# A nanobody against a peptidoglycan binding-like domain

The starting design was a 123-residue nanobody (VHH) modelled against a peptidoglycan binding-like domain-containing protein from Nostocales. No binder was made or assayed, and all structures and binding effects here are predictions.

Target: MSANVQTSQSLPTLQSGNTGEAVRYLQRILNCLSYGPVATDANFGPQTETAVKNFQSNYPPLAVDGVVGSQTWWQIVRVFADSSFCNNSAK

Starting design: QVKLEESGGGSVQAGGSLRLSCAASGHIDGFSFMGWFRQVPGKEREGVARINTVFGGTWYADSVRDRFTISQDNAKNTVYLQMNSLKLEDTAIYYCTLEMYDPRGGRRTGEVWGQGTQVTVSS

Numbering runs sequentially along each chain, without an antibody scheme. The nanobody's CDR2 lay across a target helix end and the following loop, with Arg50 and Asn52 hydrogen-bonding there. Binder Phe31, Phe33 and Phe55 covered a patch including target Tyr35, Asn58 and Tyr59. Binder Phe37, Arg50, Trp59 and Glu99 surrounded the target's helical Phe85, while CDR3 reached target Arg78 and Ser84.

Each variant was compared with the parent, the best design up to that point.

## 1. T58A

T58A, in CDR2, scored below the parent. Thr58 had only grazed target Asn31, Ser34, Gly36 and Pro37, yet the alanine variant had no reliable pose. Such light contacts did not explain the loss.

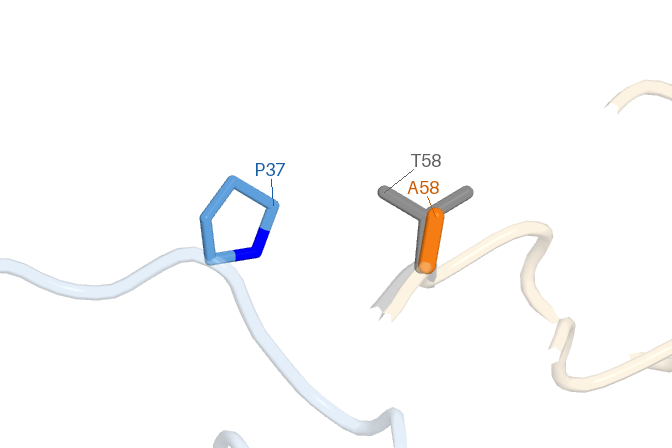
T58A near target Pro37, with the old side chain gray, the new one orange and target residues blue. These views use one predicted model apiece and draw its polar contacts as dashes; the description keeps to bonds found in a majority of the models.

## 2. G105S

The CDR3 change G105S scored level with the parent and was not kept. Serine preserved the hydrogen bond to target Arg78, which used the binder's backbone and needed no side chain. Binder Pro103 gained packing against target Pro60, without evident benefit.

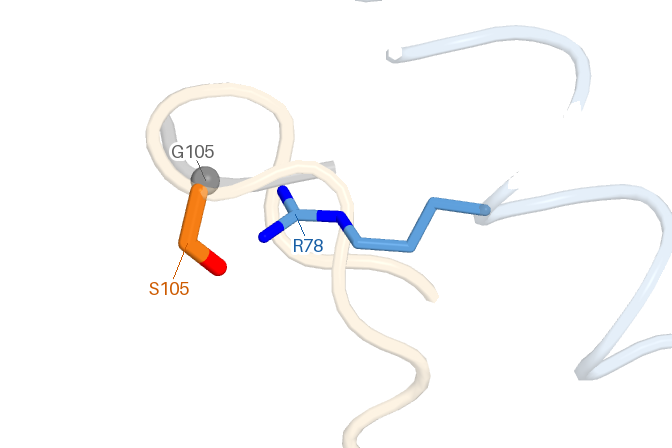
G105S beside target Arg78.

## 3. W59L

W59L, in CDR2, was expected to hurt binding. Trp59 had rested against target Cys32 and Phe85, and with leucine the binder could not be placed confidently. Leucine may have given up the broad ring surface without offering any polar interaction in exchange.

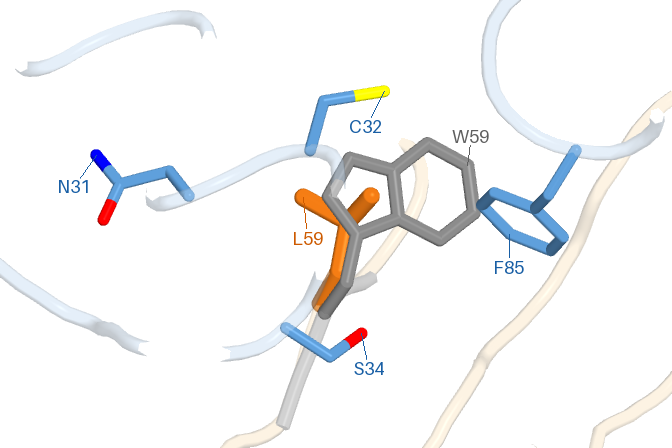
W59L among target Asn31, Cys32, Ser34 and Phe85.

## 4. E111D

With E111D, in CDR3, the prediction hardly moved, and the parent stayed. Glu111 had brushed target Ser84, whereas the shorter aspartate made no lasting contact, suggesting that this touch mattered little.

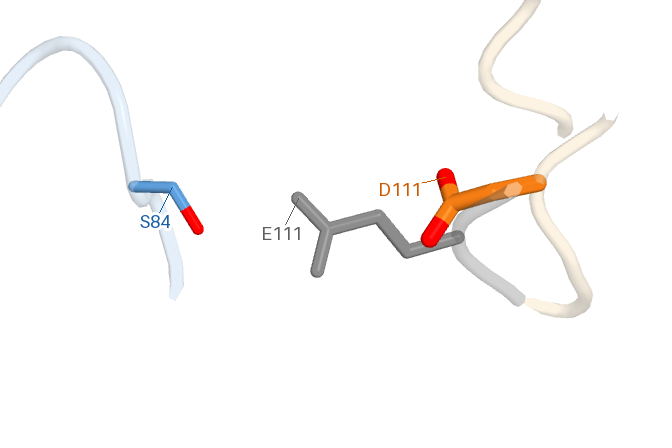
E111D near target Ser84.

## 5. R50L/R107Q

R50L/R107Q scored below the parent. In CDR2, Arg50 had hydrogen-bonded to target Ser34 and the backbone of Cys32 and Leu33, and leaned on Phe85. In CDR3, Arg107 had lain against the like-charged target Arg78. The variant lacked a dependable pose. Losing Arg50's bonds plausibly outweighed any relief of repulsion, though the changes were not separated.

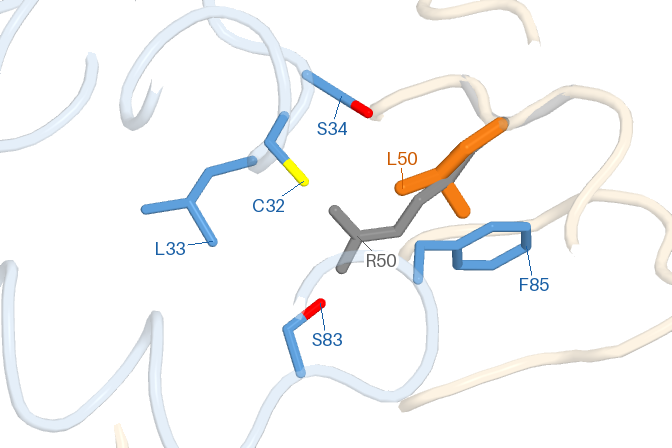
R50L, overlaid on the parent's pose, with target Cys32, Leu33, Ser34 and Phe85.

## 6. E99Y

Predicted binding suffered with E99Y, in CDR3. Glu99 had packed against target Phe85, and tyrosine left the pose uncertain. An aromatic pairing might seem attractive, but there may have been no room for another ring.

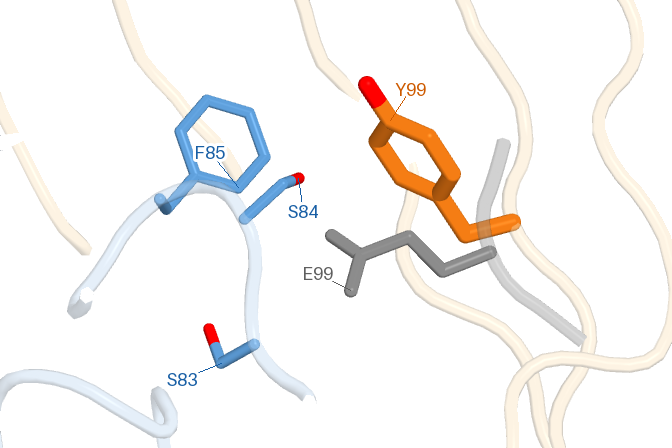
E99Y beside target Ser83, Ser84 and Phe85.

## 7. F55H

F55H, in CDR2, scored above the parent and replaced it. Phenylalanine had simply packed against target Tyr35, Asn54 and Asn58. Histidine still lay on Asn54 and added hydrogen bonds to that residue's backbone and to Ser57 and Asn58. A ring with polar nitrogens apparently suited this polar helix face, even though binder Asn52 lost its bond to the backbone of target Ser34.

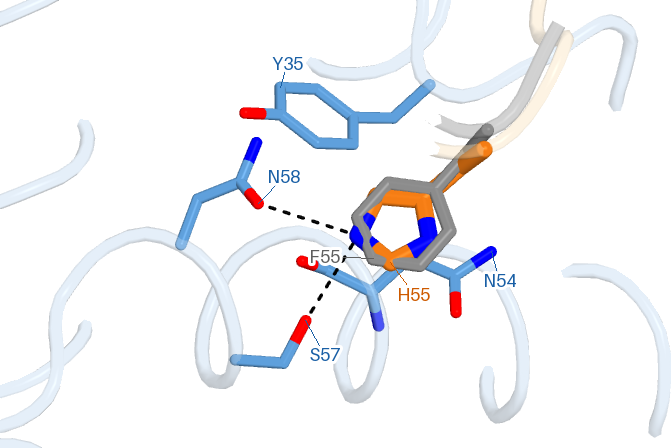
F55H with target Tyr35, Asn54, Ser57 and Asn58.

## 8. W59S

W59S was expected to help greatly and was carried forward. In this parent, Trp59 had packed against target Cys32, Phe85 and Ser89. Serine retained the first two contacts and hydrogen-bonded to target Ser34 and the backbone of Asn31, Cys32 and Ser34. Helix ends often expose unpaired backbone groups, and a small hydroxyl could probably satisfy these as tryptophan and leucine could not. Binder His55 meanwhile lost its bond to target Asn58.

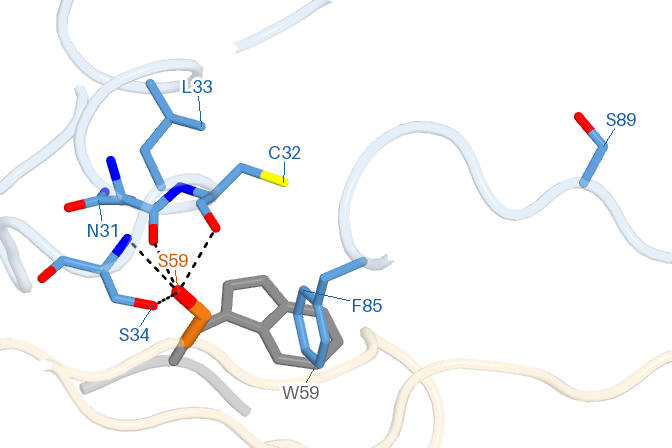
W59S among target Asn31, Cys32, Leu33, Ser34, Phe85 and Ser89.

## 9. H55T

H55T scored far below the parent. Threonine still touched target Asn54 but lacked histidine's hydrogen bonds to the Asn54 backbone and Ser57. Polarity alone seemed insufficient without the ring's reach and shape.

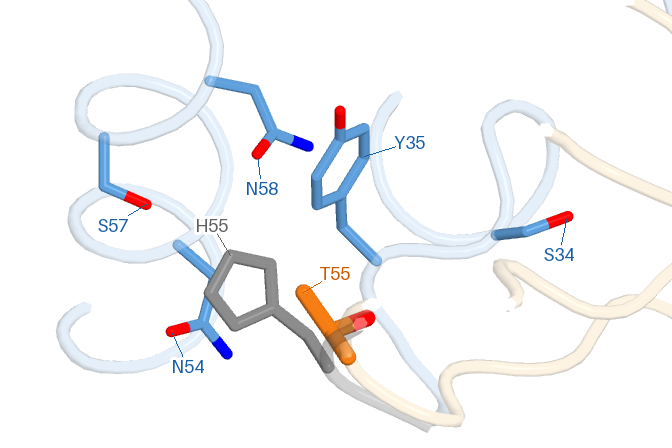
H55T facing target Asn54, Ser57 and Asn58.

## 10. G57A/R104W

The pair G57A/R104W was expected to hurt. In CDR2, Ala57 pressed on target Ser34, Tyr35 and Gly36, which glycine had only skimmed. In CDR3, Trp104 grazed target Pro60, as arginine had.

Binder Asn52 regained its bond to the Ser34 backbone, and His55 packed on Tyr35. However, hydrogen bonds from binder His55 to target Ser57 and from binder Thr58 to target Gly36 disappeared. The added methyl may have nudged CDR2 aside, but neither change was tried alone.

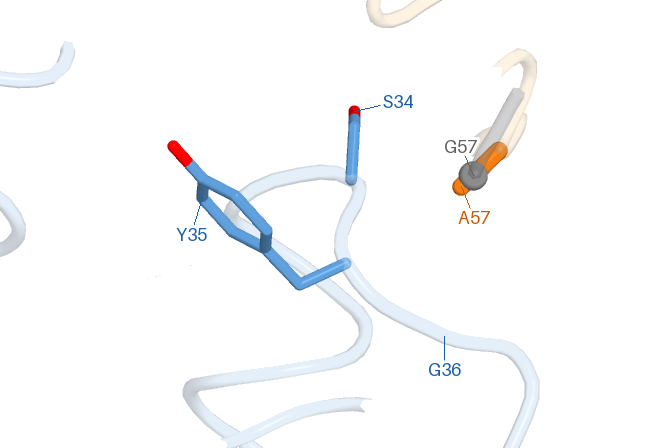
G57A against target Ser34, Tyr35 and Gly36.

## 11. N52S/R104N

N52S/R104N scored above the parent and took its place. In CDR2, Asn52 had packed on target Ser34, which serine hardly touched. Position 104 stayed in faint contact with target Pro60, and binder His55 lost its bond to the target's Asn54 backbone. The contacts did not account for the gain, and neither change could be credited individually.

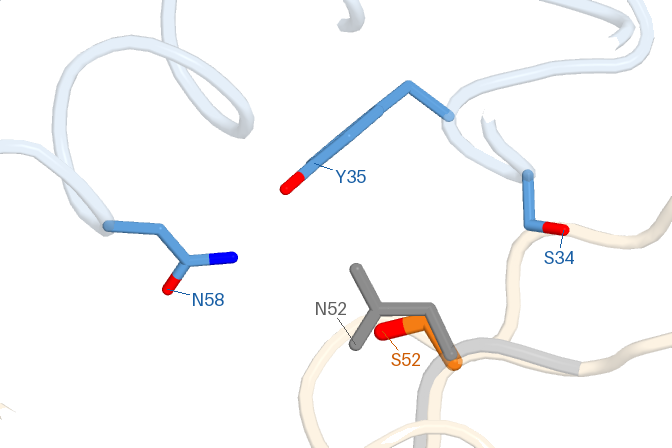
N52S near target Ser34, Tyr35 and Asn58.

## 12. R108W

R108W, in CDR3, made no clear difference and was set aside. By now Arg108 only brushed target Asp82, and tryptophan found no steady partner, so the position appeared peripheral.

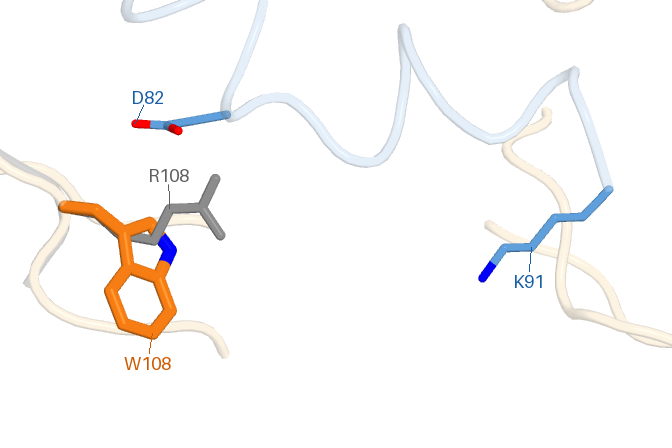
R108W near target Asp82 and Lys91.

## 13. H55N/S59L

A large drop in predicted binding followed H55N/S59L. It replaced both His55, bonded to target Ser57, and Ser59, bonded to the target's Asn31, Cys32 and Ser34, and no trustworthy pose remained. Leucine's side chain cannot hydrogen-bond, and asparagine may have stood in poorly for the ring, but their shares in the loss were unknown.

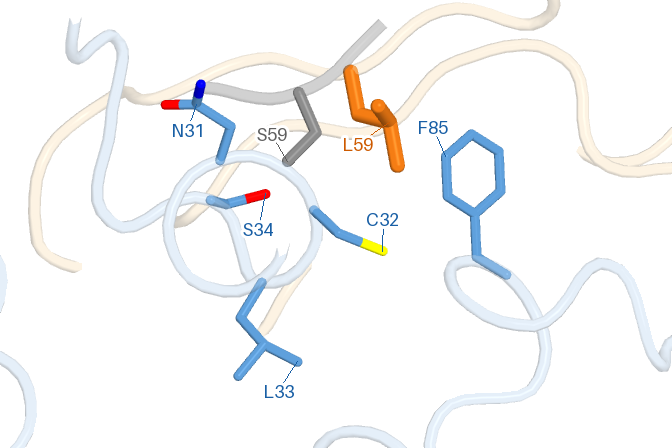
S59L with target Asn31, Cys32, Leu33, Ser34 and Phe85.

## 14. F31T/S52H

F31T/S52H scored far below the parent. In CDR1, Phe31 had covered target Asn58 and Tyr59; threonine kept contact with Asn58 and hydrogen-bonded to it, but lost Tyr59. His52 packed on target Tyr35 and also bonded to Asn58, where serine had merely grazed Ser34. Lost aromatic packing, crowding at position 52, or both may have outweighed the new bonds.

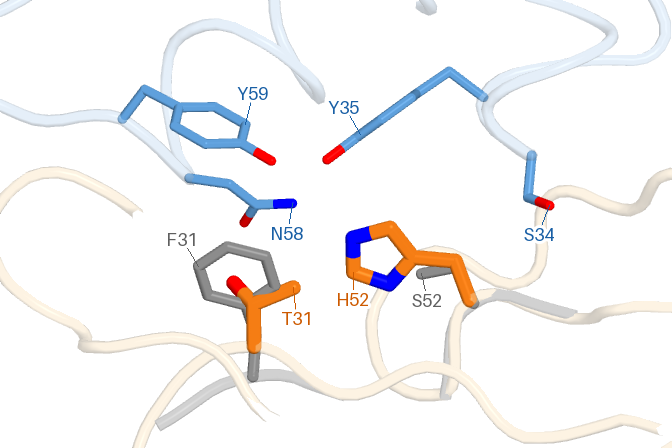
F31T/S52H with target Ser34, Tyr35, Asn58 and Tyr59.

## 15. E111L

E111L scored about the same as the parent, which was retained. Leucine dropped glutamate's faint contact with target Ser84, while binder Phe37 and Trp113 gained packing on target Ala90. As with aspartate, the side chain here seemed to matter little.

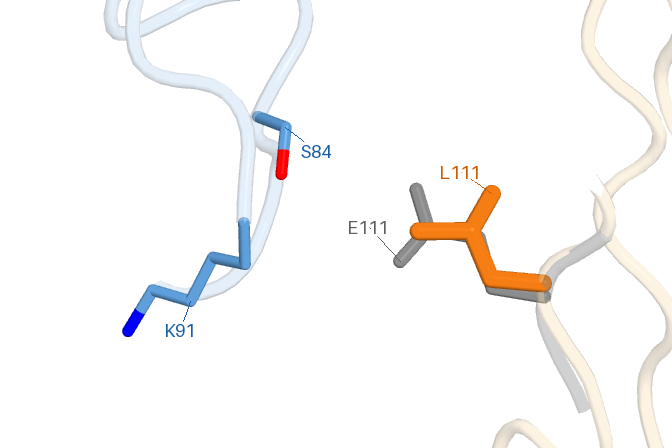
E111L near target Ser84 and Lys91.

## 16. S52T

S52T was expected to hurt badly. Unlike serine, threonine hydrogen-bonded to the backbone of target Ser34. Bonds also returned from binder His55 to the target's Asn54 backbone and from binder Gly105 to target Arg78. These gains left the result unexplained, although a branched side chain might have strained CDR2.

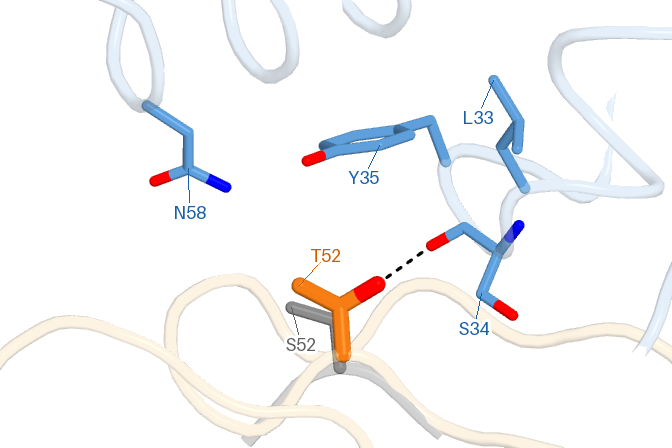
S52T beside target Leu33, Ser34, Tyr35 and Asn58.

## 17. H55G/G57A

The H55G/G57A variant scored far below the parent. Gly55 lost histidine's hold on target Asn54 and Ser57, Ala57 pressed on target Ser34, and the pose shifted. Binder Arg50, Thr58 and Ser59 lost hydrogen bonds to target Ser34, Gly36 and Cys32, respectively. Binder Arg108 engaged target Asp82, but Arg107 approached the like-charged Arg78. Together the changes appeared to unseat CDR2.

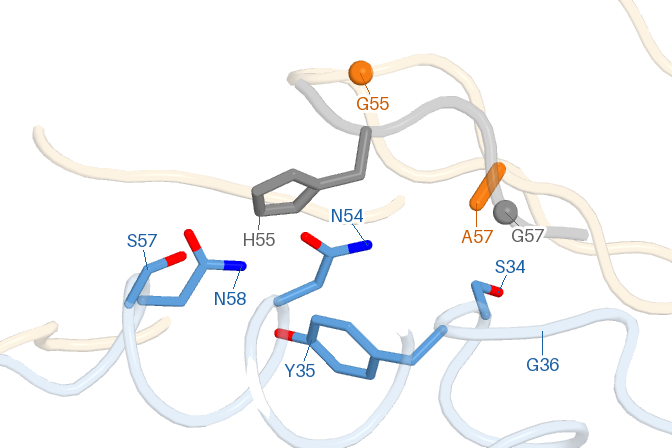
H55G/G57A with target Ser34, Tyr35, Gly36, Asn54, Ser57 and Asn58.

## 18. S59F

S59F scored below the parent. Phenylalanine packed on target Asn31, Cys32 and Phe85 but made none of serine's hydrogen bonds. Nonpolar contact again seemed a poor substitute for pairing with the target backbone.

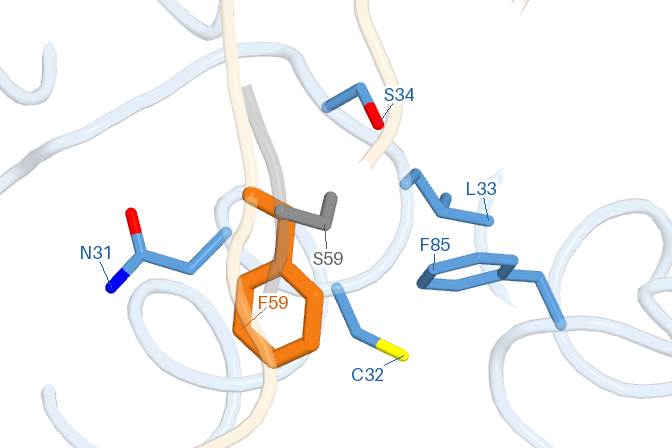
S59F among target Asn31, Cys32, Ser34 and Phe85.

## 19. R50Y

R50Y was expected to hurt severely. Arg50 had hydrogen-bonded to target Ser34 and the Leu33 backbone while lying against Phe85, and the tyrosine variant had no convincing pose. A rigid ring with one hydroxyl probably could not match arginine's flexible reach and multiple donors.

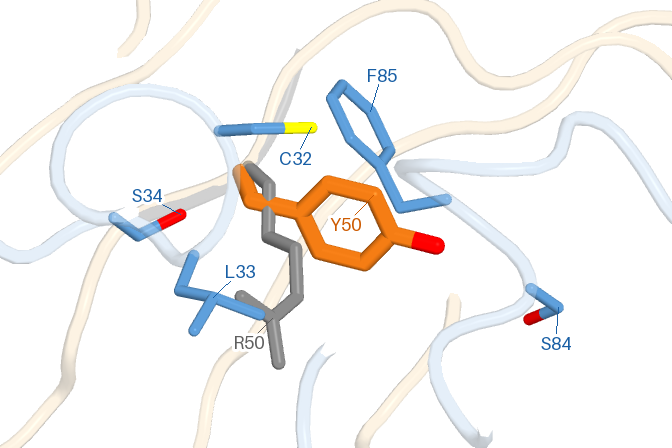
R50Y, overlaid on the parent's pose, with target Cys32, Leu33, Ser34 and Phe85.

## What the target favored

The best design carried N52S/F55H/W59S/R104N. It scored far above the start, and its interface was predicted with confidence.

Final design: QVKLEESGGGSVQAGGSLRLSCAASGHIDGFSFMGWFRQVPGKEREGVARISTVHGGTSYADSVRDRFTISQDNAKNTVYLQMNSLKLEDTAIYYCTLEMYDPNGGRRTGEVWGQGTQVTVSS

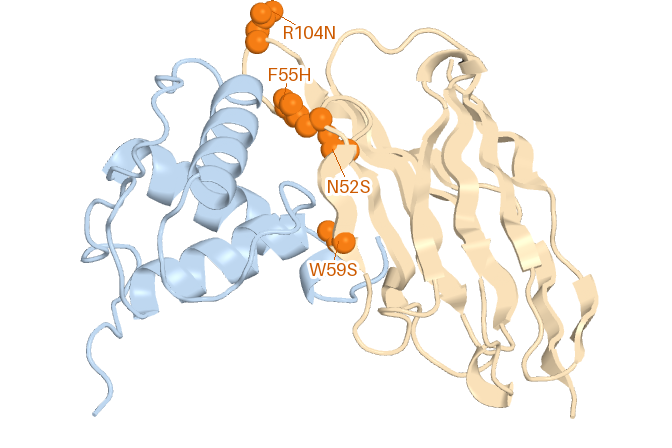
The final complex, with the target pale blue, the binder pale orange and side chains that differ from the start as orange spheres.

The predictions favored an interface centered on CDR2. Binder position 50 called for arginine and position 59 for a small hydroxyl, both hydrogen-bonding to the target's Asn31–Ser34 stretch and packing on Phe85. Position 55 did best with histidine against target Asn54 and Ser57, and Thr58 paired its backbone with target Gly36.

Around this polar core, binder Phe31 and Phe33 covered target Tyr59 and Tyr35. In the framework, Phe37, Arg45 and Gly47 met target Phe85, Ala90 and Asn88, respectively. CDR3 positions 105, 108 and 111 tolerated the changes tried.

The predictions argued against hydrophobic side chains at binder position 59, replacing Arg50 or His55, alanine at 58, threonine at 52 and tyrosine at 99. Keeping Phe31 and Gly57 also looked prudent, although both were changed only in pairs. Extra contacts alone were no guarantee of better predicted binding.